Swapping side chains on a minibinder for an ester cyclase

The target was an ester cyclase from unclassified Acidobacteriota, possibly a single domain of it.

Target sequence: MTRAELQAVTDRLIEATNRHDPKALTALYAADATVDSPMFATLHGRAAIEDSFRNFFKIFPDVVITIEDVLIDPPGMAVTTRNTATQQGELFGLPPTQRHVEFVVTRIVTCADGLIASERRIYDFTGLLVQLGVLRARPAKPA

Starting binder: MSEFMKVLKALVKDPELAEEFNEALAADDDESIKNLVKMLTAIGFESADAAVNFAKKLKEELQQ

Modelled complex:
């Protein structure tokens, strides 16, 4: 794939995420694509990937992502986005907290035949759990 | 299931465990690591070494 084709995949990913459209997002992935993230074991195939997007938008129905960086080296890329959202749905047993969250995600993506073949998501899940009130930050030392 | 998912699920369903876990995370002594390892083992961590590494990393990540 060319640099321009990888940039187009990125643009469609951002647009579909901000529309909260799990089918449009899933269409960017190969039928046998894999996704790894801190929160889940490896997701295999479009059915699992679409389910994860539907669940994500149920938890965070107001999510907005903004590109911070894109590094392209065909057939791969690294895409860094800032996510802002409110927990309005149940997260793995945690009832809706109505807490606002902000977290930065880097996606390491490899494409084949115009589609995402593999994706590894890197973000601070510990920090997310602090923002959601599940964990507490350790006290700072006095100034 | 990831280690963080095991912790999340356990803490969400057991408020007493969640309080003990967060109290141990806040403490600065070696006993707090021992207490975290005990709780992490009960949660289902595969080894004491995995639990120790997770507890130390988690304390470090939570430092303001």
């Amino acid at each position: 794939m060319t640099r321009a084709e990888l940039q187009a995949v990125t643009d469609r990913l951002i647009e579909a995420t901000n529309r909260h459209d799990p089918k449009a997002l899933t269409a960017l992935y190969a039928a046998d694509a894999t996704v790894d993230s801190p929160m889940f074991a490896t997701l295999h195939g479009r059915a699992a990937i679409e389910d994860s997007f539907r669940n994500f938008f149920k938890i965070f129905p107001d999510v907005v992502i903004t590109i911070e960086d894109v590094l392209i080296d065909p057939p791969g890329m690294a895409v860094t986005t800032r996510n802002t959202a409110t927990q309005q749905g149940e997260l793995f047993g945690l009832p809706p907290t109505q807490r606002h969250v902000e977290f930065v995600v880097t996606r390491i993506v490899t494409c084949a035949d115009g589609l995402i073949a593999s994706e590894r998501r890197i973000y601070d899940f510990t920090g997310l759990l602090v923002q959601l009130g599940v964990l507490r930050a350790r006290p700072a030392k006095p100034a | 299931m990831s280690e963080f998912m095991k912790v999340l699920k356990a803490l969400v369903k057991d408020p007493e465990l969640a309080e003990e876990f967060n109290e141990a995370l806040a403490a600065d002594d070696d006993e707090s690591i021992k207490n975290l390892v005990k709780m992490l083992t009960a949660i289902g961590f595969e080894s004491a070494d995995a639990a120790v590494n997770f507890a130390k990393k988690l304390k470090e990540e939570l430092q303001q």

All structures and binding effects described here were predicted by computation, not measured.

The first trial made the swap F21Y in the binder's second helix, where the phenylalanine lay against target L135. Computed binding went down sharply, and the model could not place the variant reliably. Tyrosine adds only a hydroxyl, so this spot may have lacked room or a partner for a polar group.

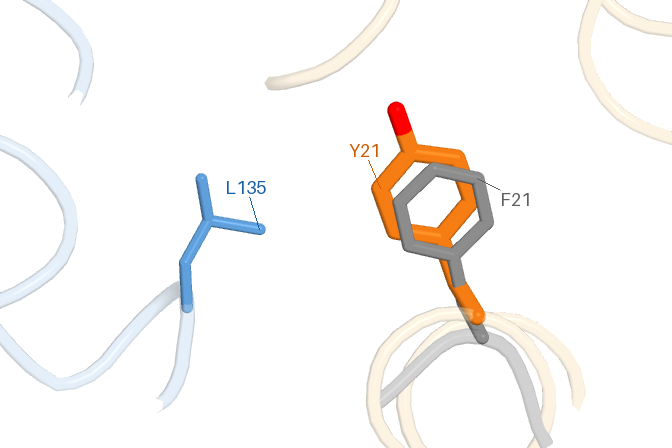
F21Y beside target L135, with the old side chain gray, the new one orange and target residues blue. The close-ups each come from a single predicted structure, whose polar contacts are dashed; a bond that most other predictions lack is treated as absent in the text.

Trial 2 applied L8A/L25F/A27E to the starting design. L8, in the first helix, touched target F92, L129 and V134, while the backbones of L25 and A27 hydrogen-bonded to target R138. The variant was far less likely to bind, by the model, and had no dependable pose. Alanine probably left a hydrophobic patch uncovered, though any of the swaps could have been responsible.

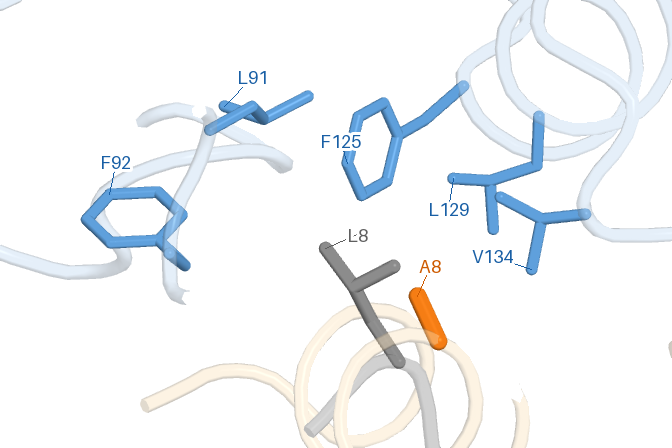
L8A among target L91, F92, F125, L129 and V134.

Trial 3 was E23Y, at a second-helix glutamate that only grazed target R136. It was predicted to be harmful. The tyrosine found no lasting partner, and elsewhere M5 lost target M39, while K59's packing and L62's backbone bond with target R138 disappeared. These contacts did not reveal how a peripheral swap had such reach.

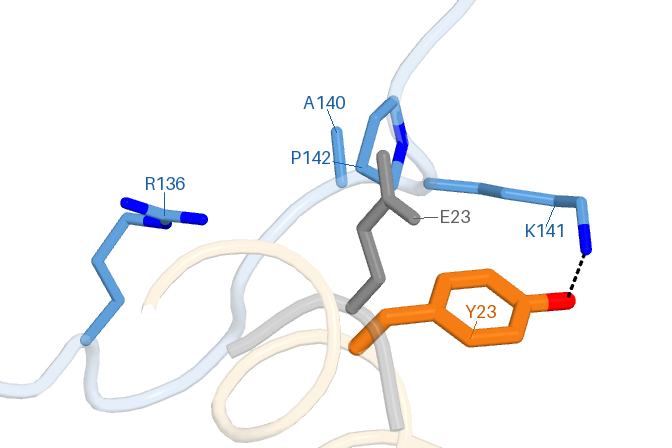
E23Y near target R136, A140, K141 and P142.

In trial 4, N22A/L25E replaced the asparagine that hydrogen-bonded to the backbone of target V134 and R136 and rested on L135 and R136, along with the leucine whose backbone met target R138. The pair badly underperformed in silico, leaving the binding mode uncertain. Alanine cannot make the amide's hydrogen bonds, a plausible cost, but the new charge at 25 may also have mattered.

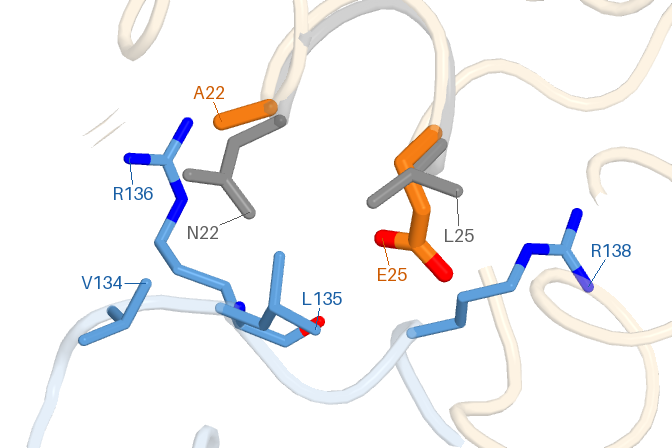
N22A/L25E, overlaid on the earlier design's pose, with target V134, L135, R136 and R138.

Trial 5 tested F4H in the first helix, where the ring sat on target F125 and T126. Computed binding went up, and this variant became the incumbent. Histidine kept that packing and added a hydrogen bond to T126, while binder E61 no longer lay close to the like-charged target D124. A polar ring probably suited a surface that offered an aromatic face next to a hydroxyl.

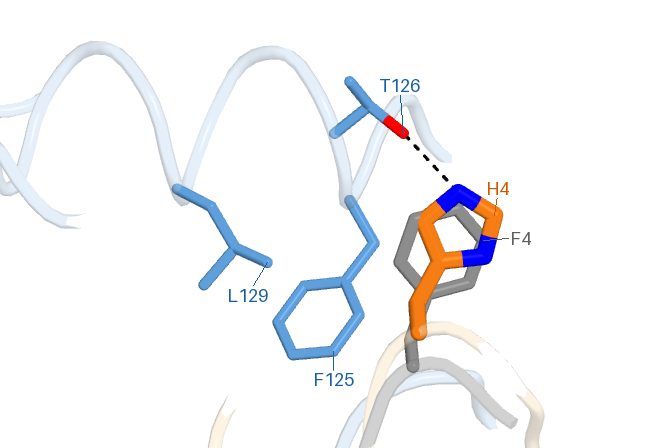
F4H with target F125, T126 and L129.

Trial 6 brought N22I/K59A to the new incumbent. N22 held the target backbone at V134 and R136, and K59, in the fourth helix, lay against target R138 despite their shared positive charge. The combination was computed to be strongly unfavorable, with no trustworthy pose. Any relief of repulsion was apparently outweighed, perhaps because isoleucine lacks the amide or because the lysine's packing was useful.

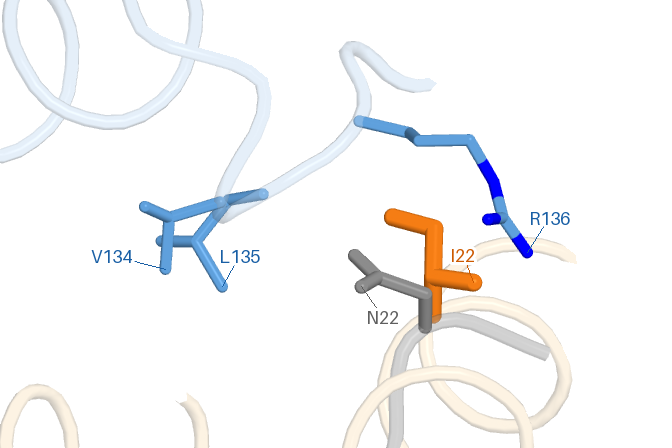
N22I, overlaid on the earlier design's pose, with target V134, L135 and R136.

Trial 7 combined K9Y/L62I/Q63L. K9 touched target F92. L62 nestled against target T126, A137 and R138, with a backbone-to-backbone bond to R138, and Q63, in the tail, hydrogen-bonded to R138 and the backbone of target P139. This design underperformed the incumbent in silico. Y9 still reached F92, but I62 kept only its R138 contacts and L63 merely leaned on that arginine. Binder L25 and K59 also lost contacts with R138, suggesting a looser hold on this target loop.

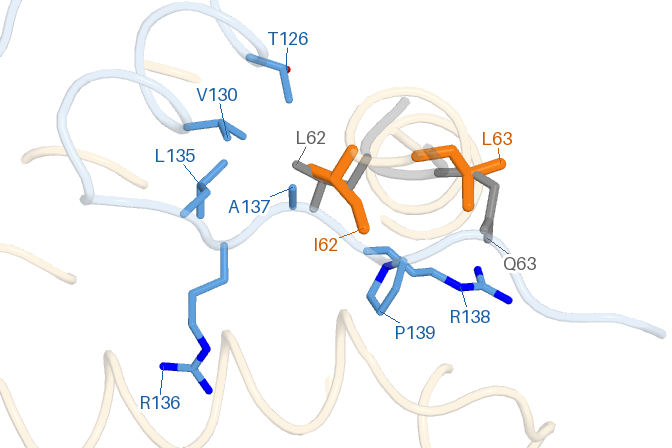
L62I/Q63L with target T126, V130 and L135 through P139.

Trial 8, M5F/L62A, changed the methionine that touched target M39, F92 and F125 and the leucine that bridged target T126 and the loop at A137 and R138. The model rated it much less likely to bind. F5 lost F125, and A62 touched only A137, without the backbone bond to R138. Alanine was probably too small to fill the leucine's place, although the rigid ring at 5 could have shared the blame.

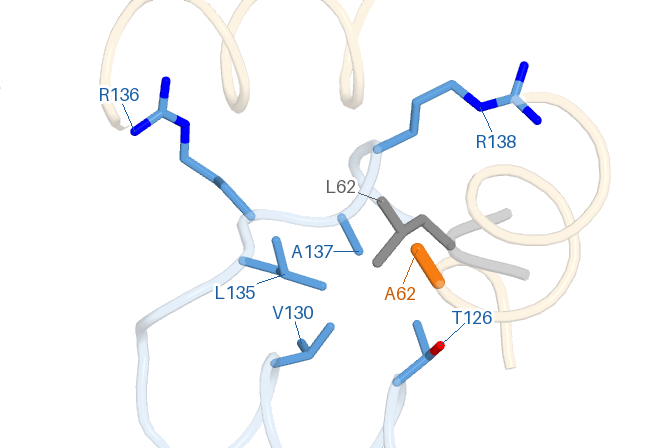
L62A with target T126, V130 and L135 through R138.

Trial 9 paired N22H/E61Y. The asparagine bonded to the target loop at V134 and R136, and the glutamate touched and hydrogen-bonded to target T126. Computed binding fell steeply. Yet H22 kept the old contacts and added a bond to R136, while Y61 bonded to target D124 and the G127 backbone. Meanwhile binder F21, L58 and K59 came off target L135, T126 and R138, respectively. The larger rings may have made local contacts at the expense of the overall fit.

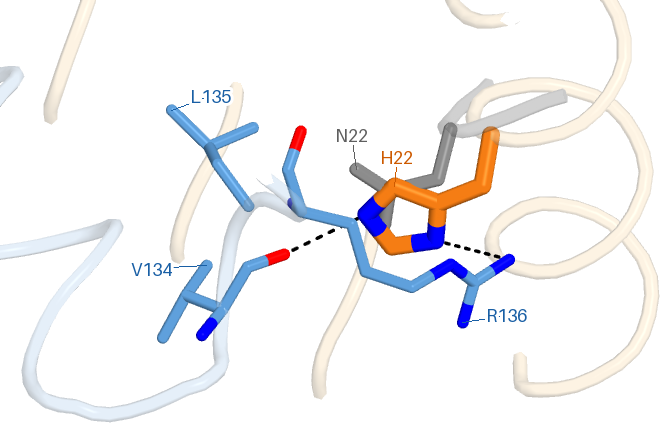
N22H with target V134, L135 and R136.

Trial 10 made L40K/Q63S. Binder L40, in the third helix, had no persistent target contact, whereas Q63 bonded to target R138 and P139. The swaps were predicted to be very harmful, and no reliable complex emerged. Serine may have been too short for those bonds, or lysine may have disturbed the binder's own fold.

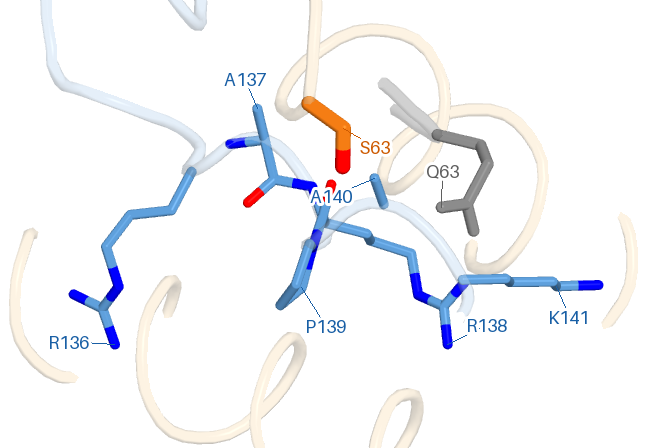
Q63S, overlaid on the earlier design's pose, with target R136 through K141.

Trial 11 was E46D, in a binder loop that made no regular contact with the target there. It was predicted to be harmless but no help, so the incumbent stayed. Aspartate kept the charge and likewise found no partner, which probably explained the indifference.

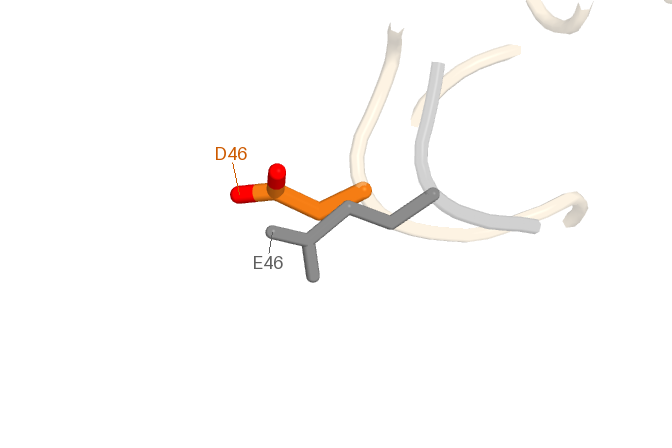
E46D, with no target residue near enough to draw.

Trial 12, L62S/Q63M, revisited the leucine resting on target T126, A137 and R138 and the glutamine bonded to target R138 and P139. The result was computed to be unfavorable. S62 retained just the backbone bond to R138, and M63 touched target A140 instead of making hydrogen bonds. New packing by H4, L8 and L25 apparently did not make up for these losses.

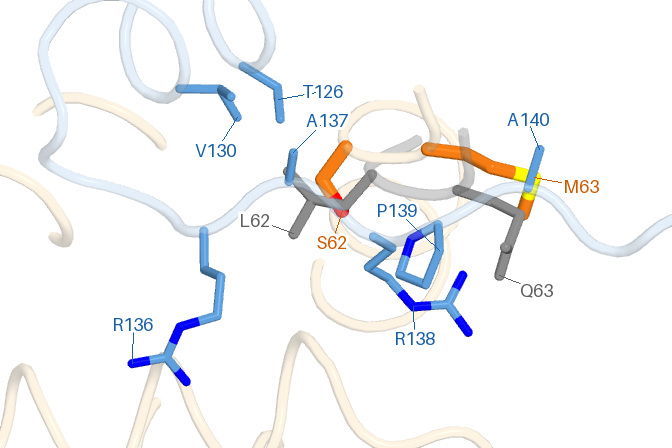
L62S/Q63M with target T126, V130 and R136 through A140.

Trial 13 introduced L8F/Q63E. In the incumbent, L8 touched target L129 and V134, and Q63 still bonded to target R138 and P139. The variant outperformed the incumbent in silico and replaced it. F8 extended its reach to target L91, F92 and L94, and E63 formed a salt bridge with R138. Binder L62 gained target L135 but lost A137, and H4's packing on T126 and K9's on F92 lapsed. Fuller hydrophobic coverage and charge pairing were both plausible benefits, but the trial could not separate them.

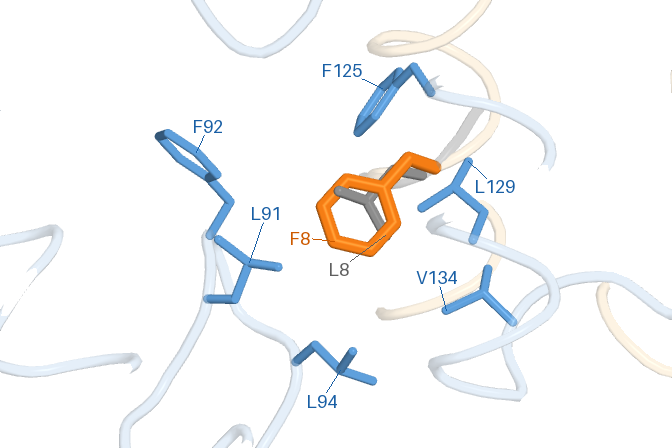
L8F among target L91, F92, L94, F125, L129 and V134.

Trial 14 added M5Q/E23D/A26S to that design. M5 lay on target M39, F92 and F125, while E23 and A26 merely brushed target R136 and R138, respectively. Computed binding was about unchanged, and the swaps were not kept. Q5 bonded to the backbone of target P38 and F40 but left F92 and F125, and S26 stayed marginal. D23 formed a salt bridge with R136 as binder E19 lost its own, so gains and losses may have cancelled.

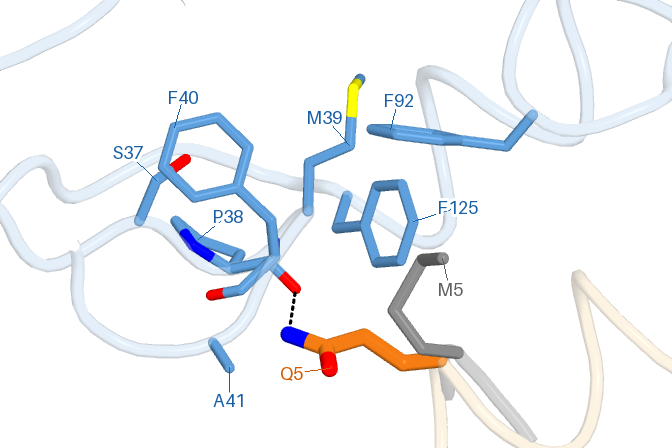
M5Q with target S37 through A41, F92 and F125.

Trial 15 tried L58R, at a fourth-helix leucine that by then only skimmed target T126 and L135. The design became far less likely to bind, by the model. R58 packed against T126 and bonded to it, but H4 lost its own bond there, M5 lost target F125, and binder E61 again approached target D124. The long, charged side chain probably displaced a better arrangement.

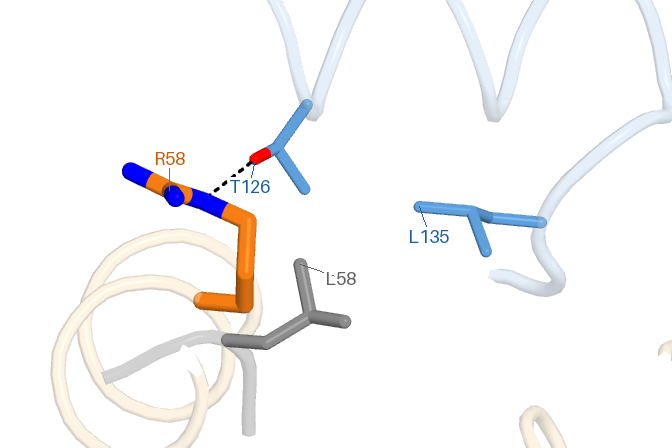
L58R with target T126 and L135.

Trial 16 made M5Q/A18R/K56Q. M5 again started on target M39, F92 and F125, and neither A18 nor K56 had a stable target contact. The set was predicted to be helpful and became the incumbent. Q5 bonded to the backbone of target S37, P38 and F40, R18 lay against target V134, and Q56 remained unengaged. F8 shifted toward target M39 and F125, away from L94 and V134. An amide suits exposed loop backbone, but M5Q had brought no net gain alongside other swaps in trial 14, so it could not be credited alone.

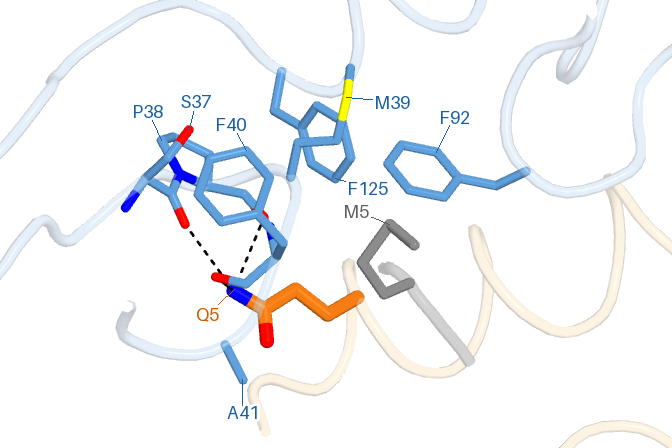
M5Q with target S37 through A41, F92 and F125.

Trial 17 tested E23Q, where the glutamate lay at the fringe of target R136. It proved neutral in silico and was not adopted. Glutamine made similarly faint contact, suggesting that the charge here mattered little.

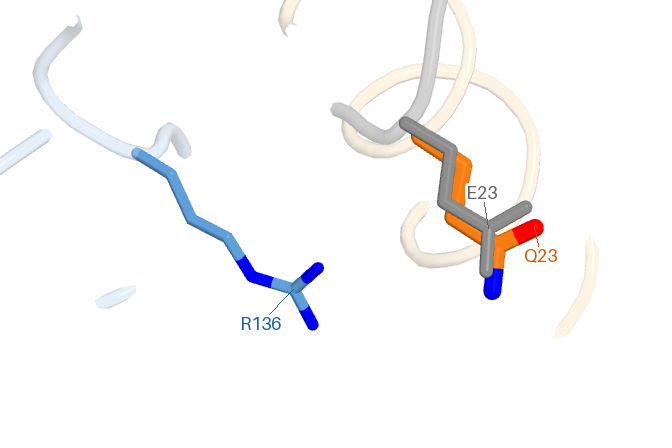
E23Q near target R136.

The best design was therefore that of trial 16, carrying F4H/M5Q/L8F/A18R/K56Q/Q63E. It was far more likely to bind than the starting design, by the model, and its interface was predicted with confidence.

Final binder: MSEHQKVFKALVKDPELREEFNEALAADDDESIKNLVKMLTAIGFESADAAVNFAQKLKEELEQ

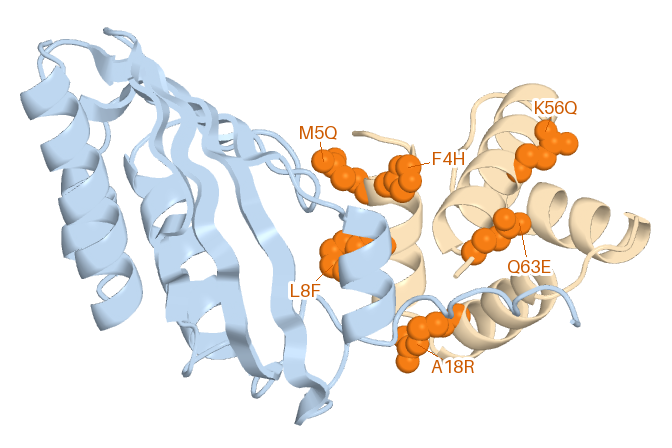
The final complex, with the target pale blue, the binder pale orange and side chains that differ from the start as orange spheres.

For this target, the predictions favored a hydrophobic center with well-placed polar groups around it. In the binder's first helix, that meant a large nonpolar side chain at 8 against target M39, L91, F92, F125 and L129, supported by L11 and V12. Beside it, a polar ring at 4 paired with target T126, and an amide at 5 could meet the backbone from target S37 to F40.

Along the target loop from V134 to R138, the predictions favored phenylalanine at binder 21, asparagine at 22 and leucine at 62, with acidic residues at 19, 28 and 63 facing target R136 and R138. The preferences at 5, 8, 22, 62 and 63 rested on combined swaps and were less certain. The clearest things to avoid were tyrosine at 21 or 23 and arginine at 58, whereas conservative swaps at 23 and 46 were tolerated. In the modelled complexes, a new hydrogen bond was no assurance of progress when established contacts gave way around it.